# A minibinder interface with phosphopantetheine adenylyltransferase

Target, phosphopantetheine adenylyltransferase: MKVLYPGSFDPLTLGHLDLIHRASVLYEEVIIAVLENSTKSPTFSVSRRIEQIKESTKELSKIKILSYKGLTVECAKSLDVDFILRGLRAMSDFEYELQIAHTNRSIDKSIETIFLATEARHSFLSSSVVKEVAMFGGNIDHMVPAIVAKDLYKIYKQGDI

Starting design, an 86-residue minibinder: GMSPEEILAELVRRFGPDDAIVRAVRDALEQAKEAPDPESPAIKRFLAVVQELGALDQDDVPDPEDRAFLSAVFRRLEEWVEELLQ

This is the structural model for those sequences.
Amino acid sequence: MKVLYPGSFDPLTLGHLDLIHRASVLYEEVIIAVLENSTKSPTFSVSRRIEQIKESTKELSKIKILSYKGLTVECAKSLDVDFILRGLRAMSDFEYELQIAHTNRSIDKSIETIFLATEARHSFLSSSVVKEVAMFGGNIDHMVPAIVAKDLYKIYKQGDI
Amino acid sequence: GMSPEEILAELVRRFGPDDAIVRAVRDALEQAKEAPDPESPAIKRFLAVVQELGALDQDDVPDPEDRAFLSAVFRRLEEWVEELLQ
């Protein structure tokens, strides 16, 4: 069975990577879908985000990485996946996530949503938190993969060095 | 509350007519109006668009005033669909 893991990954965090590793044990294929429709000024281009994910998952054999526009459930259908993976953190609105899952299933009953709880140590970890810490000169090595840390330090410290 | 057309106008004013959120809402709204039936694919797609933009918006929108505005807008659009289907 195949699972789709959609997200902006701007940037990829250790919380995301943990879920990718756990999904790769449970499923035959994990398709990581980078959403192109992020309407904010993204920190990284779609192509750079794909490179960051590829480098961070290079030791995993069951990973496919792509970008997509439009609805997650339509992406899942076009790729013939069985499941949509969502991560749940302490900041997650589970009732709203459940409504999304119900709506997606009403569109295509063959596609189910699965939820994985993040590890306790990543409960408050998000791309937004990472960017805030890096912006104020904090250490992010324990929050993101090495390639992401290097990229963020270049963005937020380049003018100081 | 606000009509969907008033919401779309405010979205255009705040984000511009070519913004990805604005385009997604406009397209979904047009489809939903032509098939106002709870079982129609257009209504289901409208709800999916609104809900996905609301969820991604919480993680991806850096300005807290924009997040609060979008959250209110998407909640109002969900209410509008309920009113339309009564």
């Amino acid at each position: 069975m195949k699972v789709l893991y959609p997200g902006s990954f701007d940037p990829l965090t250790l919380g995301h990577l943990d879920l990718i590793h756990r999904a790769s044990v449970l499923y035959e294929e994990v398709i990581i879908a980078v959403l192109e429709n992020s309407t904010k000024s993204p920190t990284f281009s779609v192509s750079r985000r794909i490179e960051q994910i590829k480098e961070s998952t290079k030791e995993l054999s069951k990973i496919k990485i792509l970008s997509y526009k439009g609805l997650t459930v339509e992406c899942a259908k076009s790729l013939d996946v069985d499941f949509i993976l969502r991560g749940l953190r302490a900041m997650s609105d589970f009732e709203y996530e459940l409504q999304i899952a119900h709506t997606n299933r009403s569109i295509d009953k063959s596609i189910e949503t699965i939820f994985l709880a993040t590890e306790a140590r990543h409960s408050f970890l998000s791309s937004s938190v990472v960017k805030e810490v890096a912006m104020f000169g904090g250490n992010i090595d324990h929050m993101v993969p090495a390639i992401v840390a290097k990229d963020l330090y270049k963005i937020y410290k380049q003018g100081d060095i | 509350g606000m009509s969907p057309e008033e919401i779309l106008a405010e979205l255009v004013r705040r984000f511009g007519p070519d913004d990805a959120i604005v385009r997604a809402v406009r397209d979904a709204l047009e489809q939903a109006k032509e098939a106002p039936d709870p079982e129609s694919p257009a209504i289901k797609r409208f709800l999916a668009v609104v809900q996905e933009l609301g969820a991604l918006d919480q993680d991806d929108v850096p300005d807290p005033e924009d997040r609060a505005f979008l959250s209110a807008v998407f909640r109002r659009l969900e209410e509008w669909v309920e009113e339309l289907l009564q």

The site combines a patch around target Leu71 and Thr72, a helical face bearing Tyr96, Ile100 and Thr103, and a polar region that includes Ser8, His16, Arg89 and Ser128. In the starting design, the binder's third helix spans the first two areas, and the acidic loop that follows reaches into the third. The second helix meets a separate target loop at Thr39.

All structures and binding effects described here are computed predictions, with no experimental measurements behind them. Each design is made from the incumbent, the best design so far, and is compared with it.

## The binder's helical face

The first design combines isoleucine 21 to tyrosine, glutamate 52 to aspartate and serine 71 to arginine. It ranks far higher than the start and becomes the incumbent, carrying all three mutations forward. On helix 2, Tyr21 keeps the contact with target Thr39 and adds Ser38. On helix 3, the shorter Asp52 still lies against target Leu71 and hydrogen bonds to the backbone and side chain of Thr72. On helix 4, Arg71 reaches target Tyr96, where serine had no stable partner.

Elsewhere, binder Leu47 gains contact with target Ile107, the binder's Gly54 backbone bonds to target Tyr96, and binder Asp59 bonds to target His16. Binder Gln51 gives up its interactions with target Tyr96 and its hydrogen bond to Thr103. The gain may reflect this broader reseating, and no single mutation can be credited.

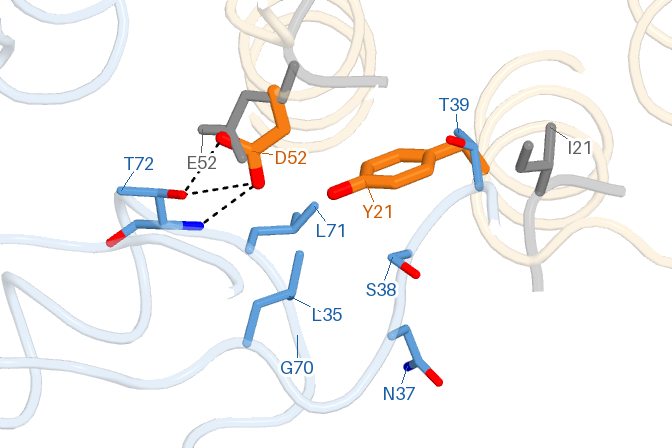
Glutamate 52 to aspartate and isoleucine 21 to tyrosine, with old side chains gray, new ones orange, and target residues, including Ser38, Thr39, Leu71 and Thr72, blue. Each close-up shows one of several predicted models, with close polar atoms joined by dashes; only those that persist from model to model count as bonds in the text.

Mutating leucine 47 to phenylalanine gives much lower predicted affinity. The incumbent's leucine, on helix 3, rests against target Ile107, whereas the mutant cannot be placed reliably on the target. Both side chains are hydrophobic, so the likely difficulty is fitting a larger, flat ring into a contact suited to a branched aliphatic group.

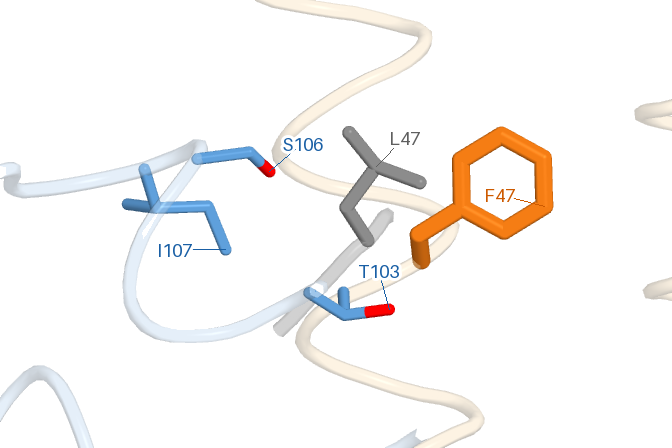
Leucine 47 to phenylalanine, beside target Thr103, Ser106 and Ile107.

Arginine 45 to methionine is predicted to be strongly deleterious. This helix 3 arginine only brushes target Leu71 and Glu74 in the incumbent, yet the methionine design has no dependable binding mode. Such light contact hardly explains the loss. Charge may matter, since the arginine forms a salt bridge with target Glu74 in the starting design and methionine cannot.

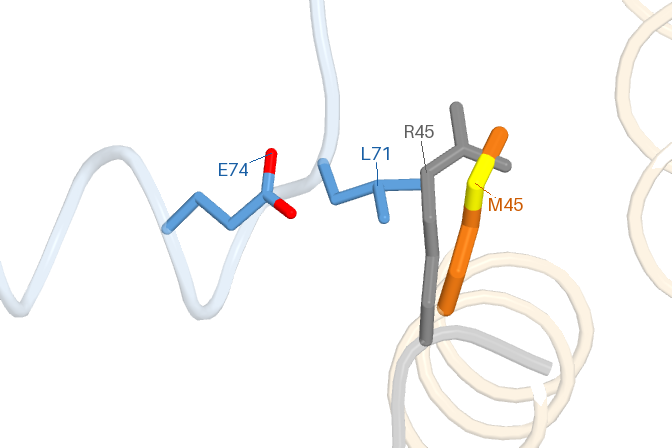
Arginine 45 to methionine, overlaid on the incumbent's pose near target Leu71 and Glu74.

## The acidic loop and the end of helix 3

A design with alanine 55 to serine, aspartate 59 to arginine and arginine 71 to alanine ranks far lower. In the incumbent, Ala55 grazes target Arg86, Tyr96 and Ile100, and binder Arg71 leans on target Tyr96. Binder Asp59 hydrogen bonds to target His16 and the Ser127 backbone and pairs with Arg89. The mutant's placement is uncertain. Reversing a charge beside target Arg89 is a plausible cause, but the three effects cannot be separated.

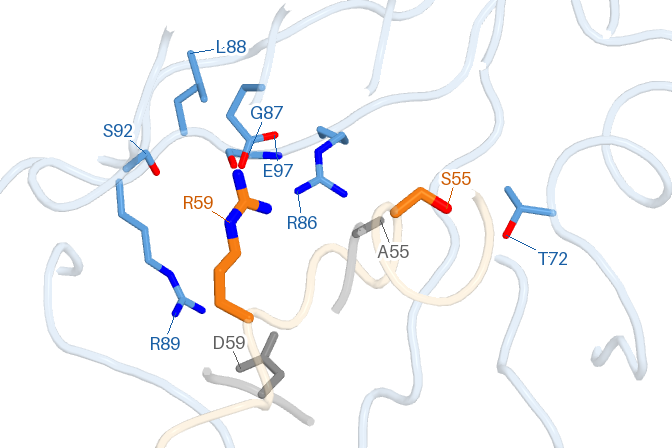
Aspartate 59 to arginine and alanine 55 to serine, overlaid on the incumbent's pose near target Thr72, Arg86 and Arg89.

With aspartate 60 to glutamine, predicted affinity decreases. The loop aspartate hydrogen bonds to target Ser8, while glutamine makes only glancing contact with Ser8, Leu35, Asn37, Thr39 and Lys40. Binder Asp59 also loses its bonds to target His16 and Arg89, though it gains one to Ser127, and binder Tyr21 picks up target Asn37. The short carboxylate at 60 seems to help position its neighbor.

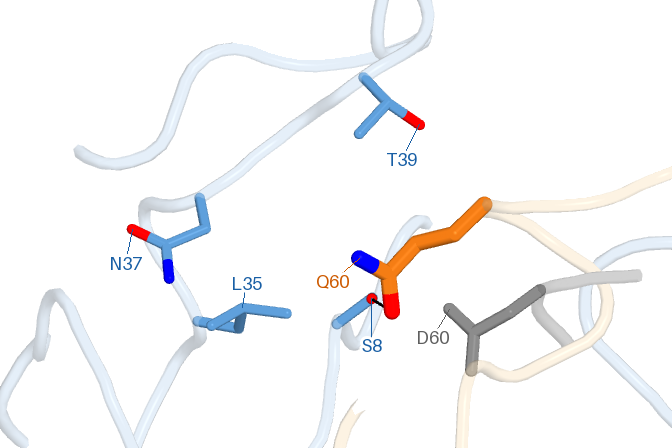
Aspartate 60 to glutamine, with target Ser8, Leu35, Asn37 and Thr39.

At the same position, aspartate 60 to tryptophan is predicted to be severely damaging. No credible complex emerges. An indole cannot accept the hydrogen bond from target Ser8 as a carboxylate does, and its bulk probably disturbs the seating of the loop as well.

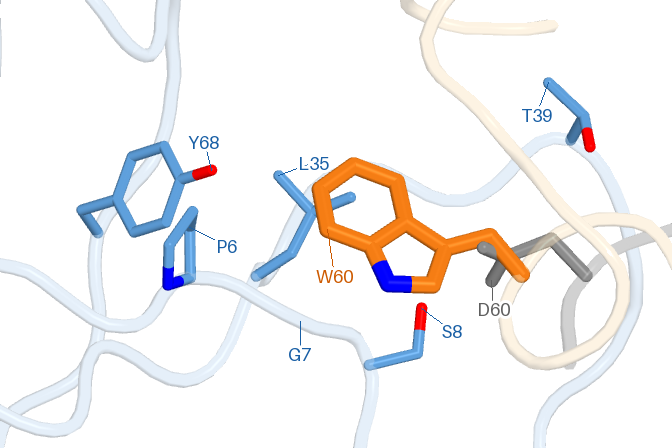
Aspartate 60 to tryptophan, among target Pro6, Ser8, Leu35 and Tyr68.

Changing glycine 54 to methionine lowers predicted affinity sharply. The backbone hydrogen bond from this helix 3 position to target Tyr96 survives, the new side chain contacts Tyr96 and Ile100, and binder Gln51 gains a bond to target Asn104. However, binder Ala48, Asp59 and Phe74 lose their respective interactions with target Leu71, His16 and Ile100. Methionine appears to act as a wedge, adding local packing at the expense of the wider fit.

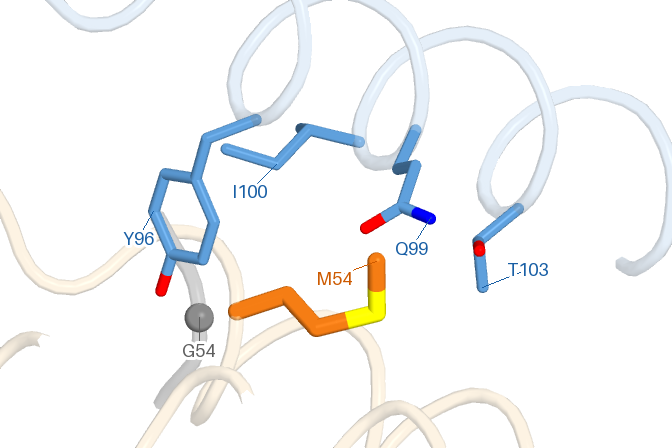
Glycine 54 to methionine, facing target Tyr96, Gln99, Ile100 and Thr103.

The design carrying glutamine 58 to leucine ranks far below the incumbent. Binder Gln58 bonds to target Ser128 through its backbone, which leucine could in principle also do, yet the mutant has no well-defined pose. That contact does not explain the result, though a hydrophobic side chain may be poorly suited to these polar surroundings.

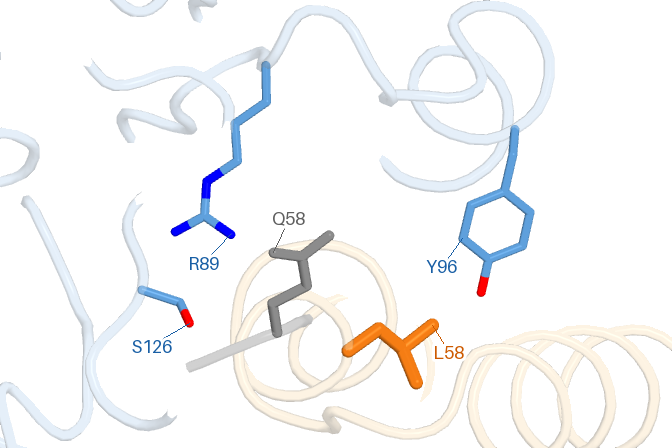
Glutamine 58 to leucine, overlaid on the incumbent's pose with target Arg89, Tyr96 and Ser126.

## The flanks and center of the interface

When aspartate 19 to arginine, alanine 20 to leucine and leucine 70 to histidine are combined, predicted affinity is much lower. Around the start of helix 2, the incumbent's Asp19 contacts target Thr39 and its Ala20 skims target Asn37 and Ser38. On helix 4, Leu70 just reaches target Tyr96. The mutant yields no trustworthy complex, so charge reversal, added bulk and lost hydrophobicity all remain possible causes.

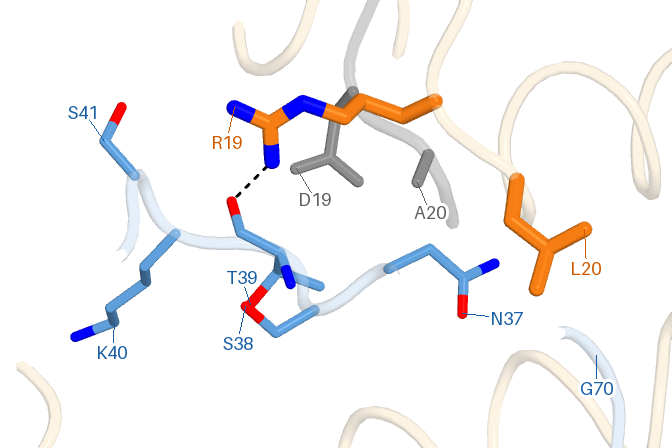
Aspartate 19 to arginine and alanine 20 to leucine, beside target Asn37, Ser38, Thr39 and Lys40.

Arginine 45 to asparagine, alanine 55 to aspartate and glutamine 58 to aspartate are together predicted to be highly deleterious. They remove a positive charge near target Glu74, introduce a carboxylate near Arg86, Tyr96 and Ile100, and alter the residue that bonds to target Ser128. The resulting pose is too uncertain to assign blame, but nearby target arginines evidently do not guarantee that a more acidic binder ranks well.

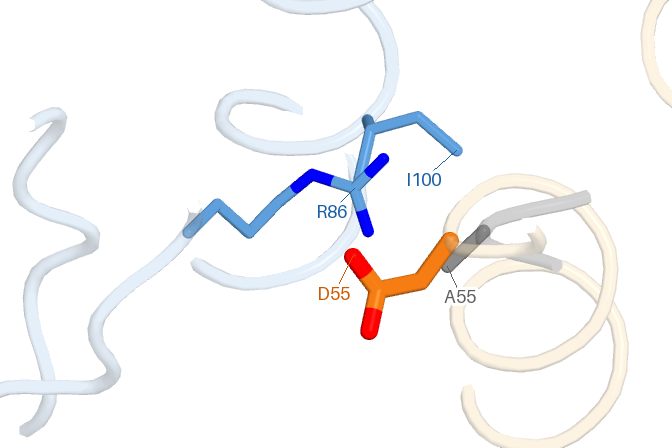
Alanine 55 to aspartate, overlaid on the incumbent's pose near target Arg86 and Ile100.

Alanine 55 to isoleucine, as a single mutation, ranks far lower. Alanine sits lightly against target Arg86, Tyr96 and Ile100, whereas isoleucine meets Thr72 and the binder shifts. Hydrogen bonds from binder Gly54, Gln58 and Asp59 to target Tyr96, Ser128 and Ser127, respectively, disappear. The branched side chain probably needs more room than the end of helix 3 allows.

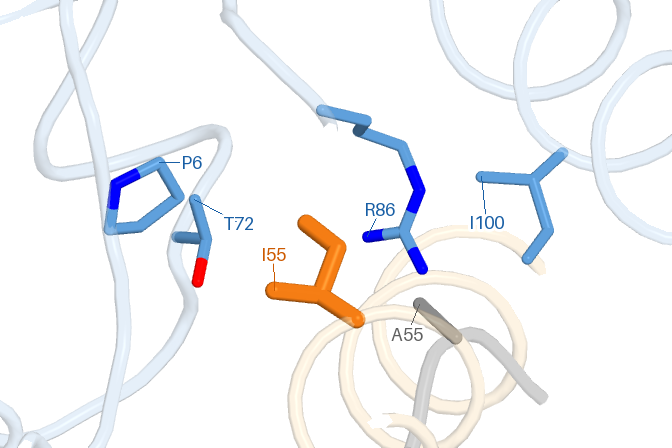
Alanine 55 to isoleucine, with target Pro6, Thr72, Arg86 and Ile100.

Predicted affinity decreases steeply with aspartate 59 to lysine. The aspartate links the binder loop to target His16, Arg89 and Ser127, and the lysine design finds no convincing placement. Here the position is tested alone, supporting the inference that a positive side chain is unwelcome where a carboxylate pairs with target Arg89.

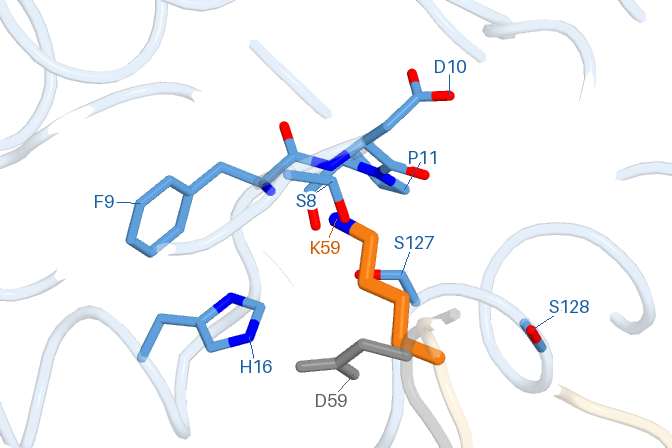
Aspartate 59 to lysine, overlaid on the incumbent's pose near target Ser8, His16, Ser127 and Ser128.

Mutating alanine 48 to histidine is predicted to be very damaging. The helix 3 alanine nestles against target Leu71, while histidine contacts Val73 and Ile107 instead. Binder Arg71 replaces binder Arg75 in a salt bridge with target Asp93, and binder Gln58 loses its backbone bond to target Ser128. As at positions 54 and 55, added bulk seems to disturb distant contacts.

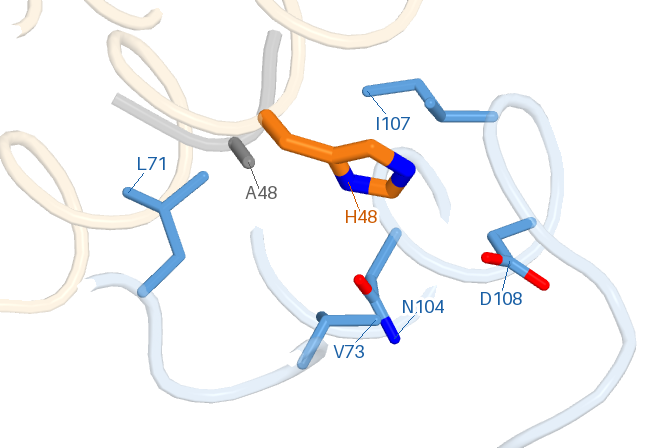
Alanine 48 to histidine, among target Leu71, Val73, Asn104 and Ile107.

## Contacts near target Thr39, His16 and Ile100

With tyrosine 21 to histidine, predicted affinity increases, and this design becomes the incumbent. Tyrosine lies against target Ser38 and Thr39, whereas histidine keeps no persistent target contact. The contacts offer no clear reason for the gain, but they suggest that packing from this helix 2 position is dispensable.

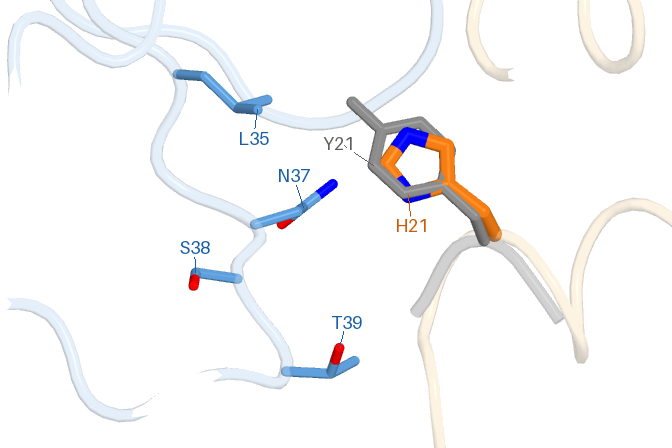
Tyrosine 21 to histidine, near target Leu35, Asn37, Ser38 and Thr39.

Aspartate 59 to glutamate ranks lower than the new incumbent. Glutamate retains the hydrogen bond to target His16 and still touches Ser127, but loses the hydrogen bonds to Ser127 and the salt bridge with Arg89. Binder Asp57 also loses its bridge to target Arg89, while binder Glu78 gains a bond to target Gln99. Since the charge is unchanged, the extra methylene probably spoils the carboxylate's geometry.

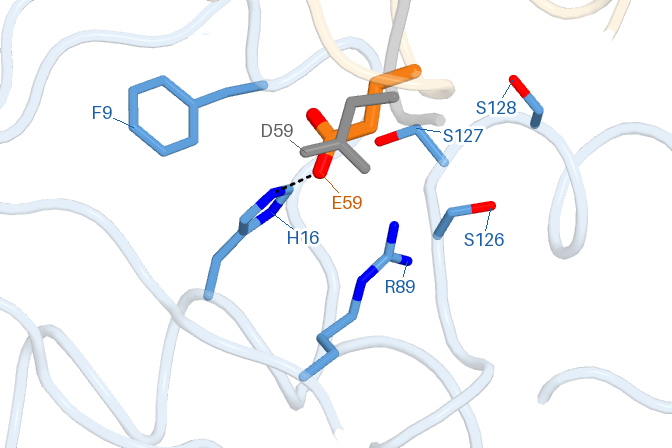
Aspartate 59 to glutamate, with target His16, Arg89, Ser127 and Ser128.

Glutamine 51 to alanine is predicted to be beneficial and is kept alongside His21. On helix 3, glutamine presses against target Ile100, Thr103 and Asn104, while alanine touches the same residues only lightly. A small, helix-favoring side chain may let the surfaces settle together without burying a polar amide, although no new contact confirms this.

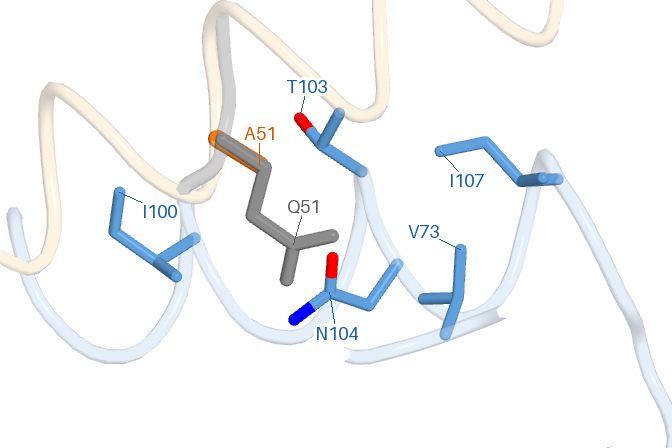
Glutamine 51 to alanine, facing target Ile100, Thr103 and Asn104.

## The whole interface

The best design overall ranks far higher than the start. Its net mutations are isoleucine 21 to histidine, glutamine 51 to alanine, glutamate 52 to aspartate and serine 71 to arginine, and its interface is predicted with confidence.

Its sequence is: GMSPEEILAELVRRFGPDDAHVRAVRDALEQAKEAPDPESPAIKRFLAVVADLGALDQDDVPDPEDRAFLRAVFRRLEEWVEELLQ

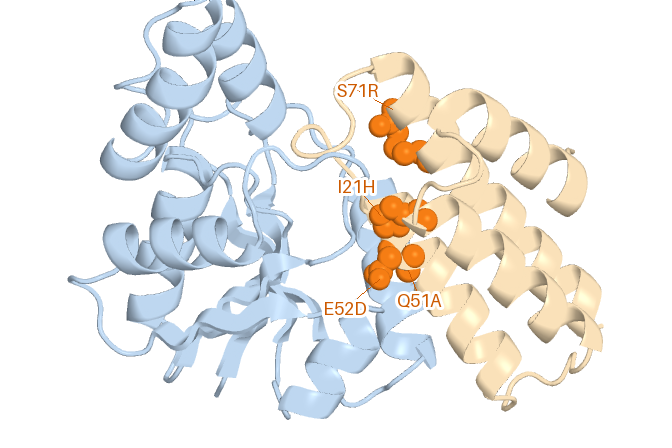
The whole final complex, with the target pale blue, the binder pale orange and side chains that differ from the start as orange spheres.

The predictions favor a binder with short acidic side chains in the loop after helix 3. Binder Asp59 engages target His16, Arg89, Ser127 and Ser128, binder Asp60 bonds to target Ser8, and binder Asp57 and Gln58 add interactions with target Arg89. Aspartate outranks every alternative tried at 59 and 60.

Along helix 3, they favor small residues at 48, 51, 54 and 55. Around these, binder Leu47 meets target Thr103 and Ile107, binder Arg45 pairs with target Glu74, and binder Val49 and Asp52 cover target Leu71, with the aspartate also bonding to Thr72. Helix 4 adds packing from Arg71 and Phe74 against target Tyr96, a salt bridge from binder Arg75 to target Asp93 and a hydrogen bond from binder Glu78 to target Thr103, though none of these helix 4 residues is tested alone.

The predictions disfavor positive charge at binder position 59, longer side chains at 59 or 60, leucine at 58, methionine at 45, phenylalanine at 47 and added bulk on the close-fitting face of helix 3. Extra local packing is a poor trade when it costs the acidic loop its hydrogen bonds.